A nanobody against a Vibrio ferredoxin domain

The starting design is a 118-residue nanobody that rests against a helical patch and a neighbouring loop of a 2Fe-2S ferredoxin-type domain-containing protein from Vibrio. All structures and effects of edits described here are inferred by computation, not measured.

Target: MTVELVVNNKTNMVTKGESISDKAHSIEGAEFSCLKGKCGRCLVEVINGELGHLSNSELEFLKLMGLATDGKYRLLCQGIAKSNAVVRKF

Starting design: EVQLVESGGGLVQPGGSLRLSCAASDYTVEDYFNGWYRQAPGKGREFVAAILIGGFTFYADSVKGRFTISRDNSKNTVYLQMNSLRAEDTAVYYCAAADLDRSTELYWGQGTQVTVSS

Backbone model:
């Protein structure tokens, strides 16, 4: 079963429940580096949908940047593909 | 021990410009998270700008288009170019750094005062 992850208008099909870090090399429209929620390279704004719970490292990074920790901003590599989502590069 | 020393603060009229510098020692600025934060009287410290490994930059909405963070790796120094300054930009500005591979705890400078007043 697949869901759509749209990143900067580029549609990616991922398996429902899959960690986005496992498919990072195939995700078009996003940049990744550490895949551990530390470096900030994959920072996105969530336009529609949700990407699961925020990890502890992700929360620490968002707080460092003064960004909301309620799911509006995510480190994409820490996301889980639960349903269709639309995100935009920060 | 990591040390950060800010300079370049001062008194400036609205619409003016200042360039802040953050001279770093005991780490390589290119390899760390480097950021600027500010604290106005009676308020909490707030994020202003950051430059990450690889040169990727972030700005608070209140300063986008007016402030530019940069670094000079040969001088091991991080800069904040502040243009079109407003009275609400008045604050003590702090540079900060972290090795994000190890911790998000920030090393802090002692701060430099920026005052925007007629």

Residues are numbered sequentially along each chain, not by an antibody scheme. The binder's F33 and L106 lie against target L64, whose backbone forms a hydrogen bond with framework Y37. Binder F47 and F58 cover target M65, while L52 and L100 meet target F61. The backbone of binder D101 hydrogen-bonds to K38 in the target loop. Each mutant is compared with the parent, the best design so far.

After I53F in CDR2 and A98Q in CDR3, the binder is predicted to lose affinity relative to the parent. Neither original residue touches the target consistently. Both replacements are larger, but the mutant cannot be placed reliably, so the contacts offer no explanation.

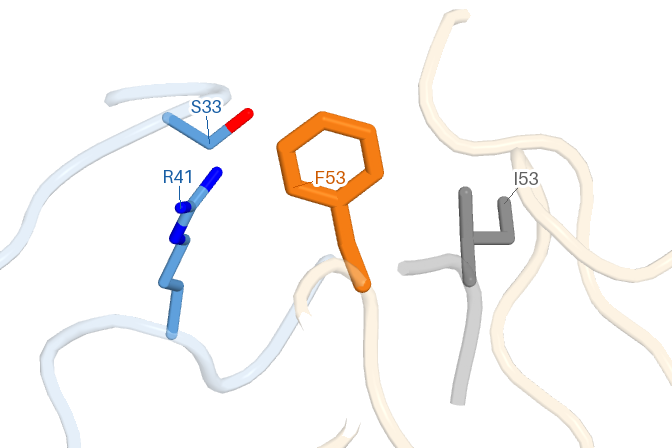
I53F is shown with target S33 and R41, with the old side chain gray, the new one orange and target residues blue. In every panel, a dashed line is a polar contact in that particular model; the description keeps to bonds found in a majority of the models.

With A98Q alone, predicted binding weakens. Once more, no dependable binding pose emerges. Exchanging a methyl group for a longer polar side chain is enough to unsettle this parent, although the alanine has no regular partner on the target.

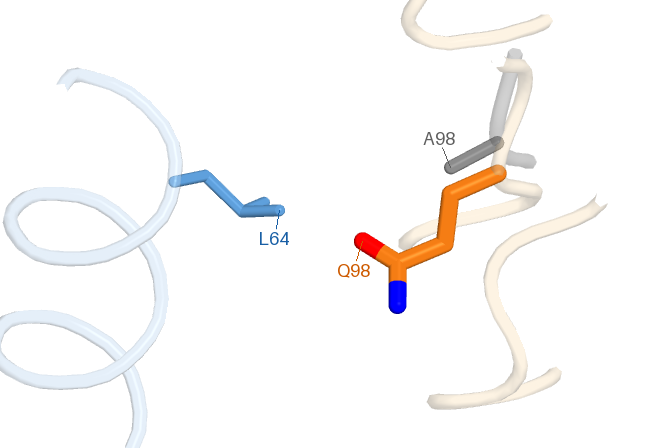
A98Q is shown with target L64.

Combining F56V in CDR2 with A98Q is predicted to weaken binding. F56 has no lasting target contact in the parent, and the mutant's position is uncertain. Since A98Q causes a loss by itself, little can be concluded about the valine.

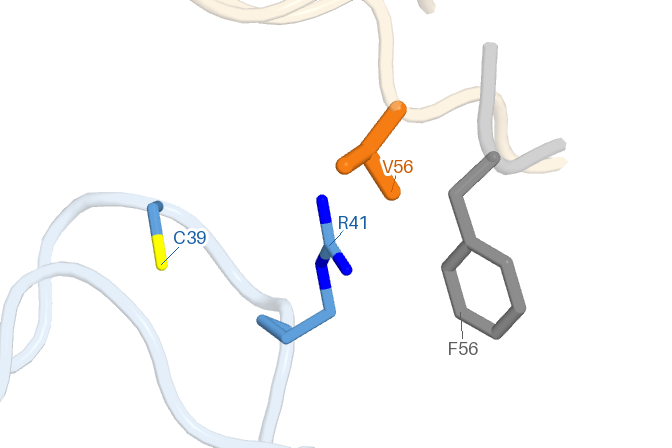
F56V is shown with target C39 and R41.

Swap in G54S in CDR2 and T104M in CDR3, and the model gives a weaker binder. Serine rests against target R41, which glycine only grazes, and methionine meets target K38 where threonine meets E60. Binder L52 also loses target F61. That hydrophobic contact may be worth more than the new ones, though the edits cannot be judged separately.

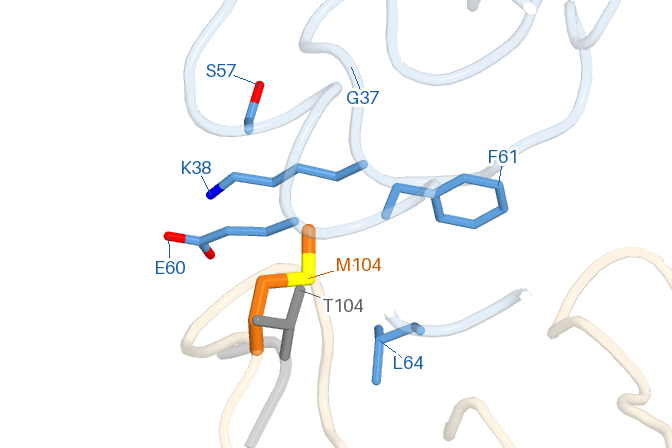
T104M is shown with target G37, K38, S57, E60, F61 and L64.

For F33I in CDR1, the prediction is weaker binding than the parent's. The phenylalanine lies against target L64, whereas the isoleucine mutant finds no convincing pose. A flat ring may offer a surface that a shorter, branched side chain cannot supply.

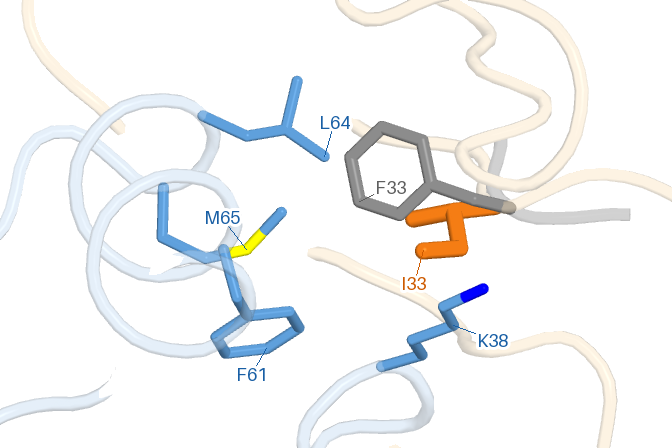
F33I is shown with target K38, F61, L64 and M65.

After F58W in CDR2 and L106I in CDR3, computed affinity falls. Tryptophan keeps the phenylalanine's contacts with target L43, M65 and F90 and adds L67, while isoleucine stays on target L64. Binder F56 gains target F90, and T104 leaves target E60. The contacts do not explain the loss, but they show that touching more residues need not mean a better fit.

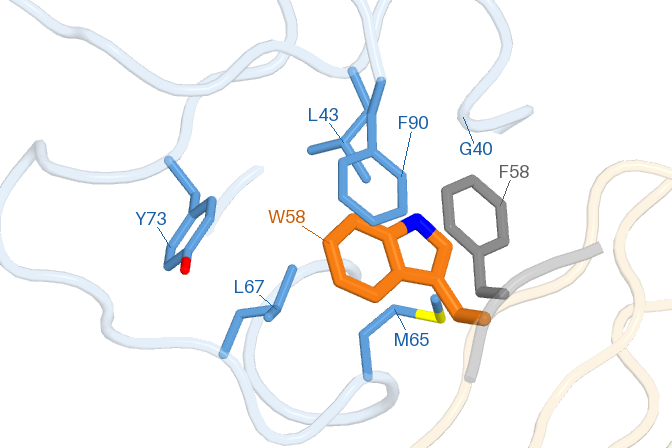
F58W is shown with target G40, L43, M65, L67, Y73 and F90.

With L52I in CDR2, modelled binding holds about steady. The side chain trades target F61 for G40 in the loop, which suggests that the leucine's contact with F61 is replaceable. The starting design remains the parent.

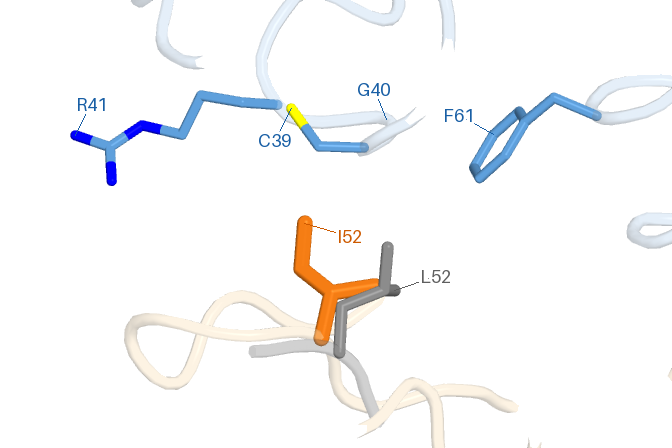
L52I is shown with target C39, G40, R41 and F61.

L100A in CDR3 is predicted to weaken binding. Leucine sits against the ring of target F61, and trimming it to alanine leaves the complex without a reliable pose. The longer hydrocarbon side chain probably helps anchor CDR3.

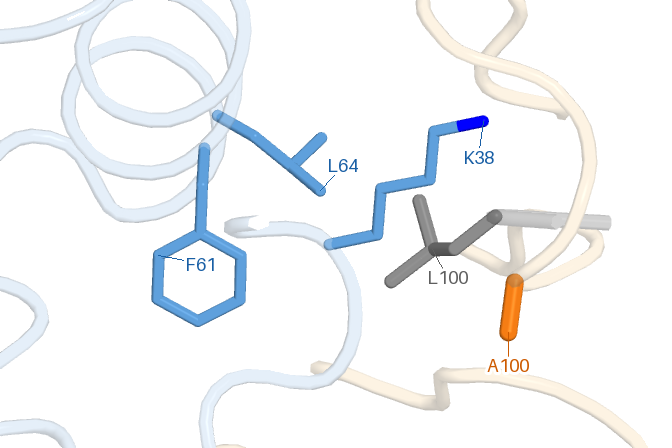
L100A is shown with target K38, F61 and L64.

Swap in L52A, and the result is a predicted stronger binder. The pose shifts, and alanine meets target C39 where leucine met F61. Binder F33 gains target F61, I53 reaches target K38, and F56 reaches target S33, while F58 gives up target F90 and T104 gives up target E60. The smaller side chain seems to let CDR2 settle against the target loop. This mutant becomes the parent.

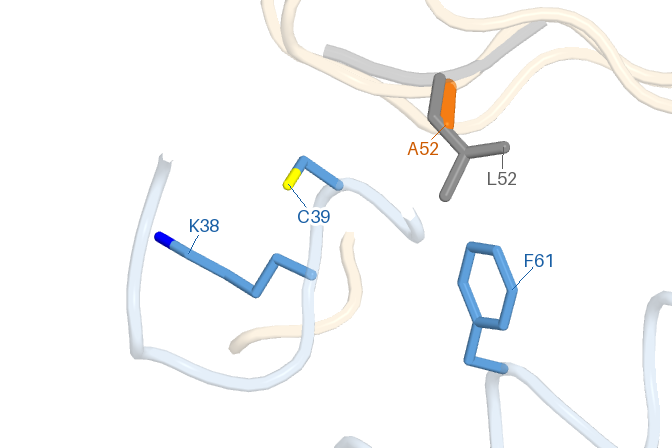
L52A is shown with target K38, C39 and F61, with the old binder laid onto the new pose.

For F56V on this parent, the computed verdict is weaker binding. The phenylalanine now spans target S33, C39 and R41, and valine keeps only R41. Binder L100 gains target L64 as S103 loses target E60. Valine is probably too short to cover the loop as the ring does.

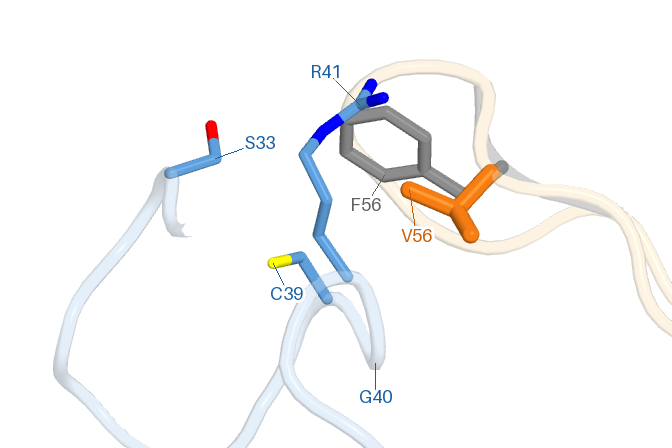
F56V is shown with target S33, C39, G40 and R41.

After I53R and F56Y, both in CDR2, the binder is expected to lose affinity. Tyrosine keeps the ring's contacts and adds hydrogen bonds to target S33 and R41. Arginine, however, only brushes target C39 and gives up the isoleucine's contact with K38, while binder L100 loses target K38 and E60. A positive charge may be unwelcome near the target's lysine and arginine, but neither edit is tested alone.

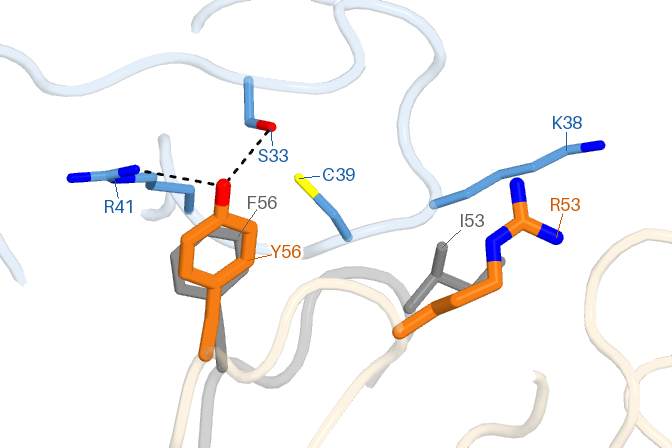
F56Y and I53R are shown with target S33, K38, C39 and R41.

With L100G, predicted binding weakens sharply. In this parent the leucine touches target K38, E60 and F61, and glycine holds none of them. Binder A52 and I53 also lose their contacts with the target loop, despite some gains along the helical patch. As with alanine, the likely cause is a missing anchor, perhaps compounded by glycine's flexibility.

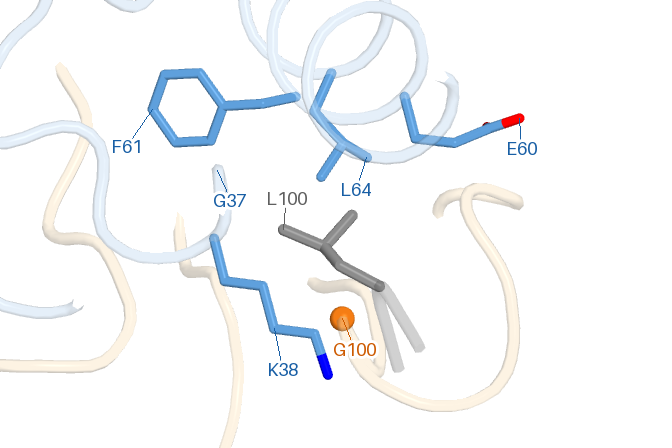
L100G is shown with target G37, K38, E60, F61 and L64.

Together, F58E in CDR2 and S103V in CDR3 are predicted to weaken binding greatly. In the parent, F58 covers target G40, L43, F61 and M65, and S103 touches target E60. The mutant has no trustworthy pose. Putting a carboxylate on such a nonpolar patch is a plausible cause, although the valine may contribute.

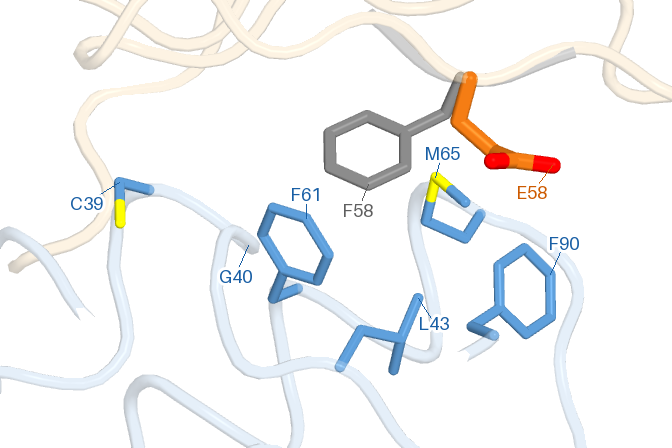
F58E is shown with target C39, G40, L43, F61, M65 and F90, with the mutant laid onto the parent's pose.

Swap in F33L and A52P, and the model gives a far weaker binder. Leucine retains target F61 and L64, proline keeps target C39 and adds F61, and binder F56 loses target C39. These modest changes hardly account for so large a drop. Loss of the aromatic face or proline's constraint on the CDR2 backbone could be responsible.

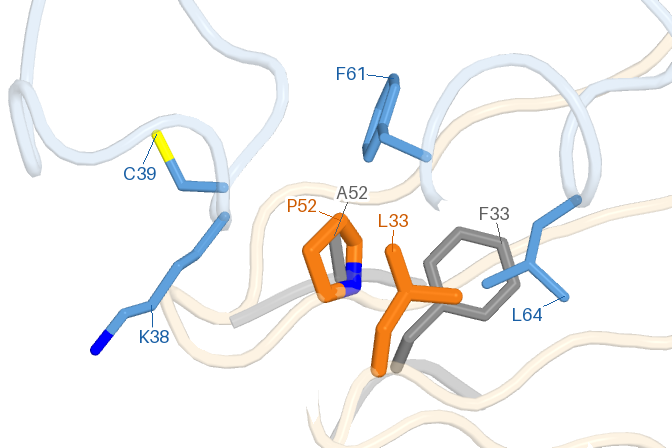
F33L and A52P are shown with target K38, C39, F61 and L64.

For F56Y with L100Y, the prediction is a loss of affinity. Y56 touches the same target residues as the phenylalanine. Y100 hydrogen-bonds to the backbone of target K38 but gives up the leucine's contacts with E60 and F61, and binder I53 loses target K38. The hydrogen bond may be poor compensation for that packing, though the pairing leaves the cause open.

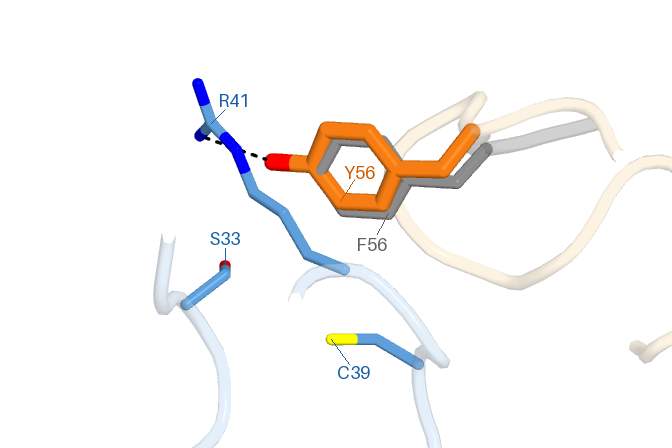
F56Y is shown with target S33, C39 and R41.

After D101Q in CDR3, modelled affinity drops. The parent's aspartate forms a salt bridge with target K38, which the neutral glutamine scarcely reaches. Binder I53 and L100 lose that lysine too, suggesting that the charge pair holds it where its hydrocarbon stem can be packed.

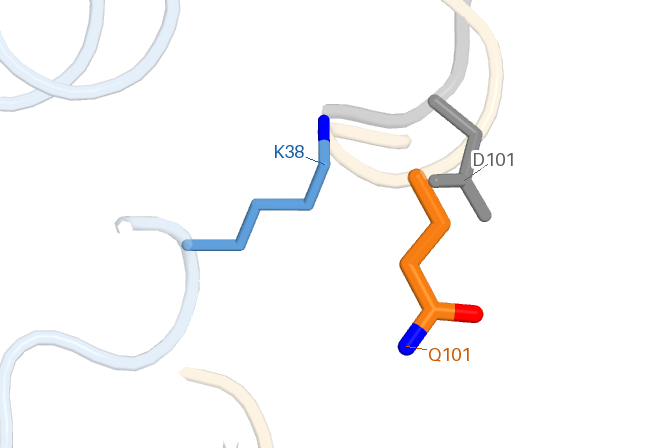
D101Q is shown with target K38, with the old binder laid onto the new pose.

With I53F alone, predicted binding improves. Isoleucine touches only target K38, whereas phenylalanine also covers C34 and C39, and binder F33 gains target M65. The broad ring appears to suit the sulfur-containing side chains and the lysine's stem. Its earlier trial included A98Q and lacked A52, so either difference could have hidden the benefit. The edit joins L52A in the parent.

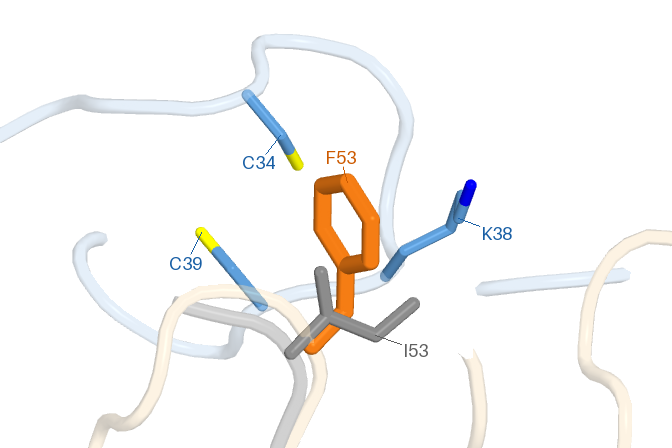
I53F is shown with target C34, K38 and C39.

G54L together with A98Q is predicted to strengthen binding. Leucine reaches target C34 and C39, where glycine has no lasting contact, and glutamine lies against target L64 as alanine does in this parent. Extra nonpolar cover on the cysteines is a plausible reason, but neither edit is isolated here. Both are carried forward, including the A98Q that weakened the starting design's prediction.

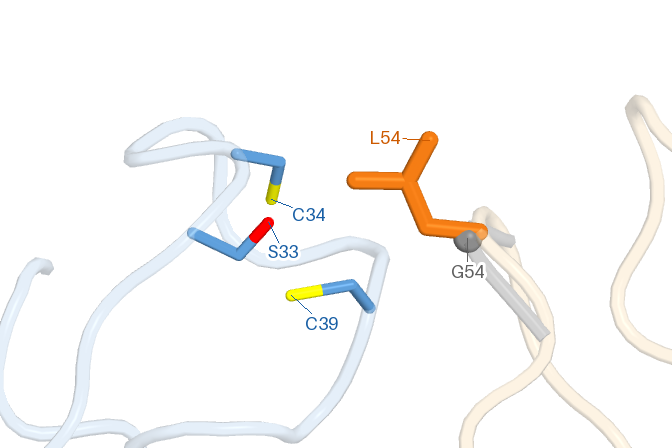
G54L is shown with target S33, C34 and C39.

Swap in S103D, and the binder is expected to bind much like the parent. Neither serine nor aspartate keeps a regular contact with the target in this setting, so the added charge probably has little to act on. The parent is retained.

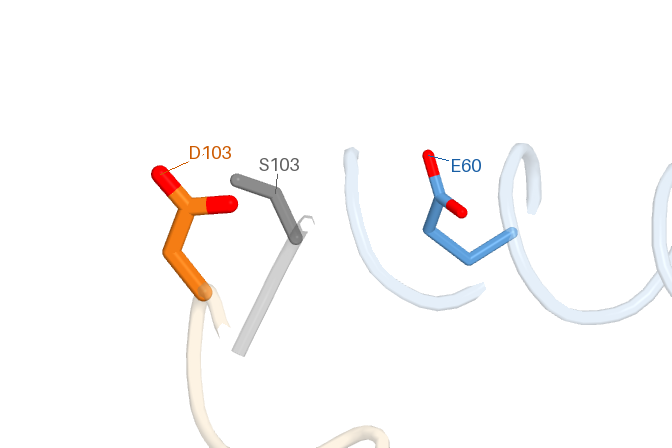
S103D is shown with target E60.

The best design overall carries L52A, I53F, G54L and A98Q. It is predicted to bind far better than the starting design, with moderate confidence in the modelled interface.

Final design: EVQLVESGGGLVQPGGSLRLSCAASDYTVEDYFNGWYRQAPGKGREFVAAIAFLGFTFYADSVKGRFTISRDNSKNTVYLQMNSLRAEDTAVYYCAAQDLDRSTELYWGQGTQVTVSS

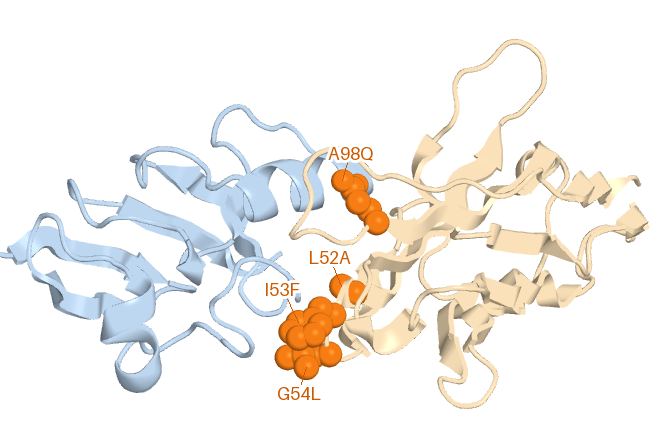
The final complex is shown with the target pale blue, the binder pale orange and the side chains that differ from the start as orange spheres.

The predictions favor a binder that covers two adjoining surfaces of this target. On the hydrophobic patch around target F61, L64 and M65, they favor phenylalanines at binder positions 33 and 58 and leucine at 100, supported by Y37, F47 and L106. On the target loop from S33 to R41, they favor a small alanine at binder position 52, phenylalanines at 53 and 56, and a negative charge at 101 to pair with target K38. Leucine at 54 and glutamine at 98 are supported only as a pair, once A52 and F53 are present.

The predictions disfavor shrinking binder L100 or F56, replacing F33 with isoleucine, and removing the charge of D101. Less certainly, since each came with another edit, they argue against proline at 52, arginine at 53, and glutamate or tryptophan at 58. Added hydrogen bonds do not rescue the mutants that lose packing, and the designs predicted to bind best fit nonpolar side chains around the target's two loop cysteines while keeping the salt bridge.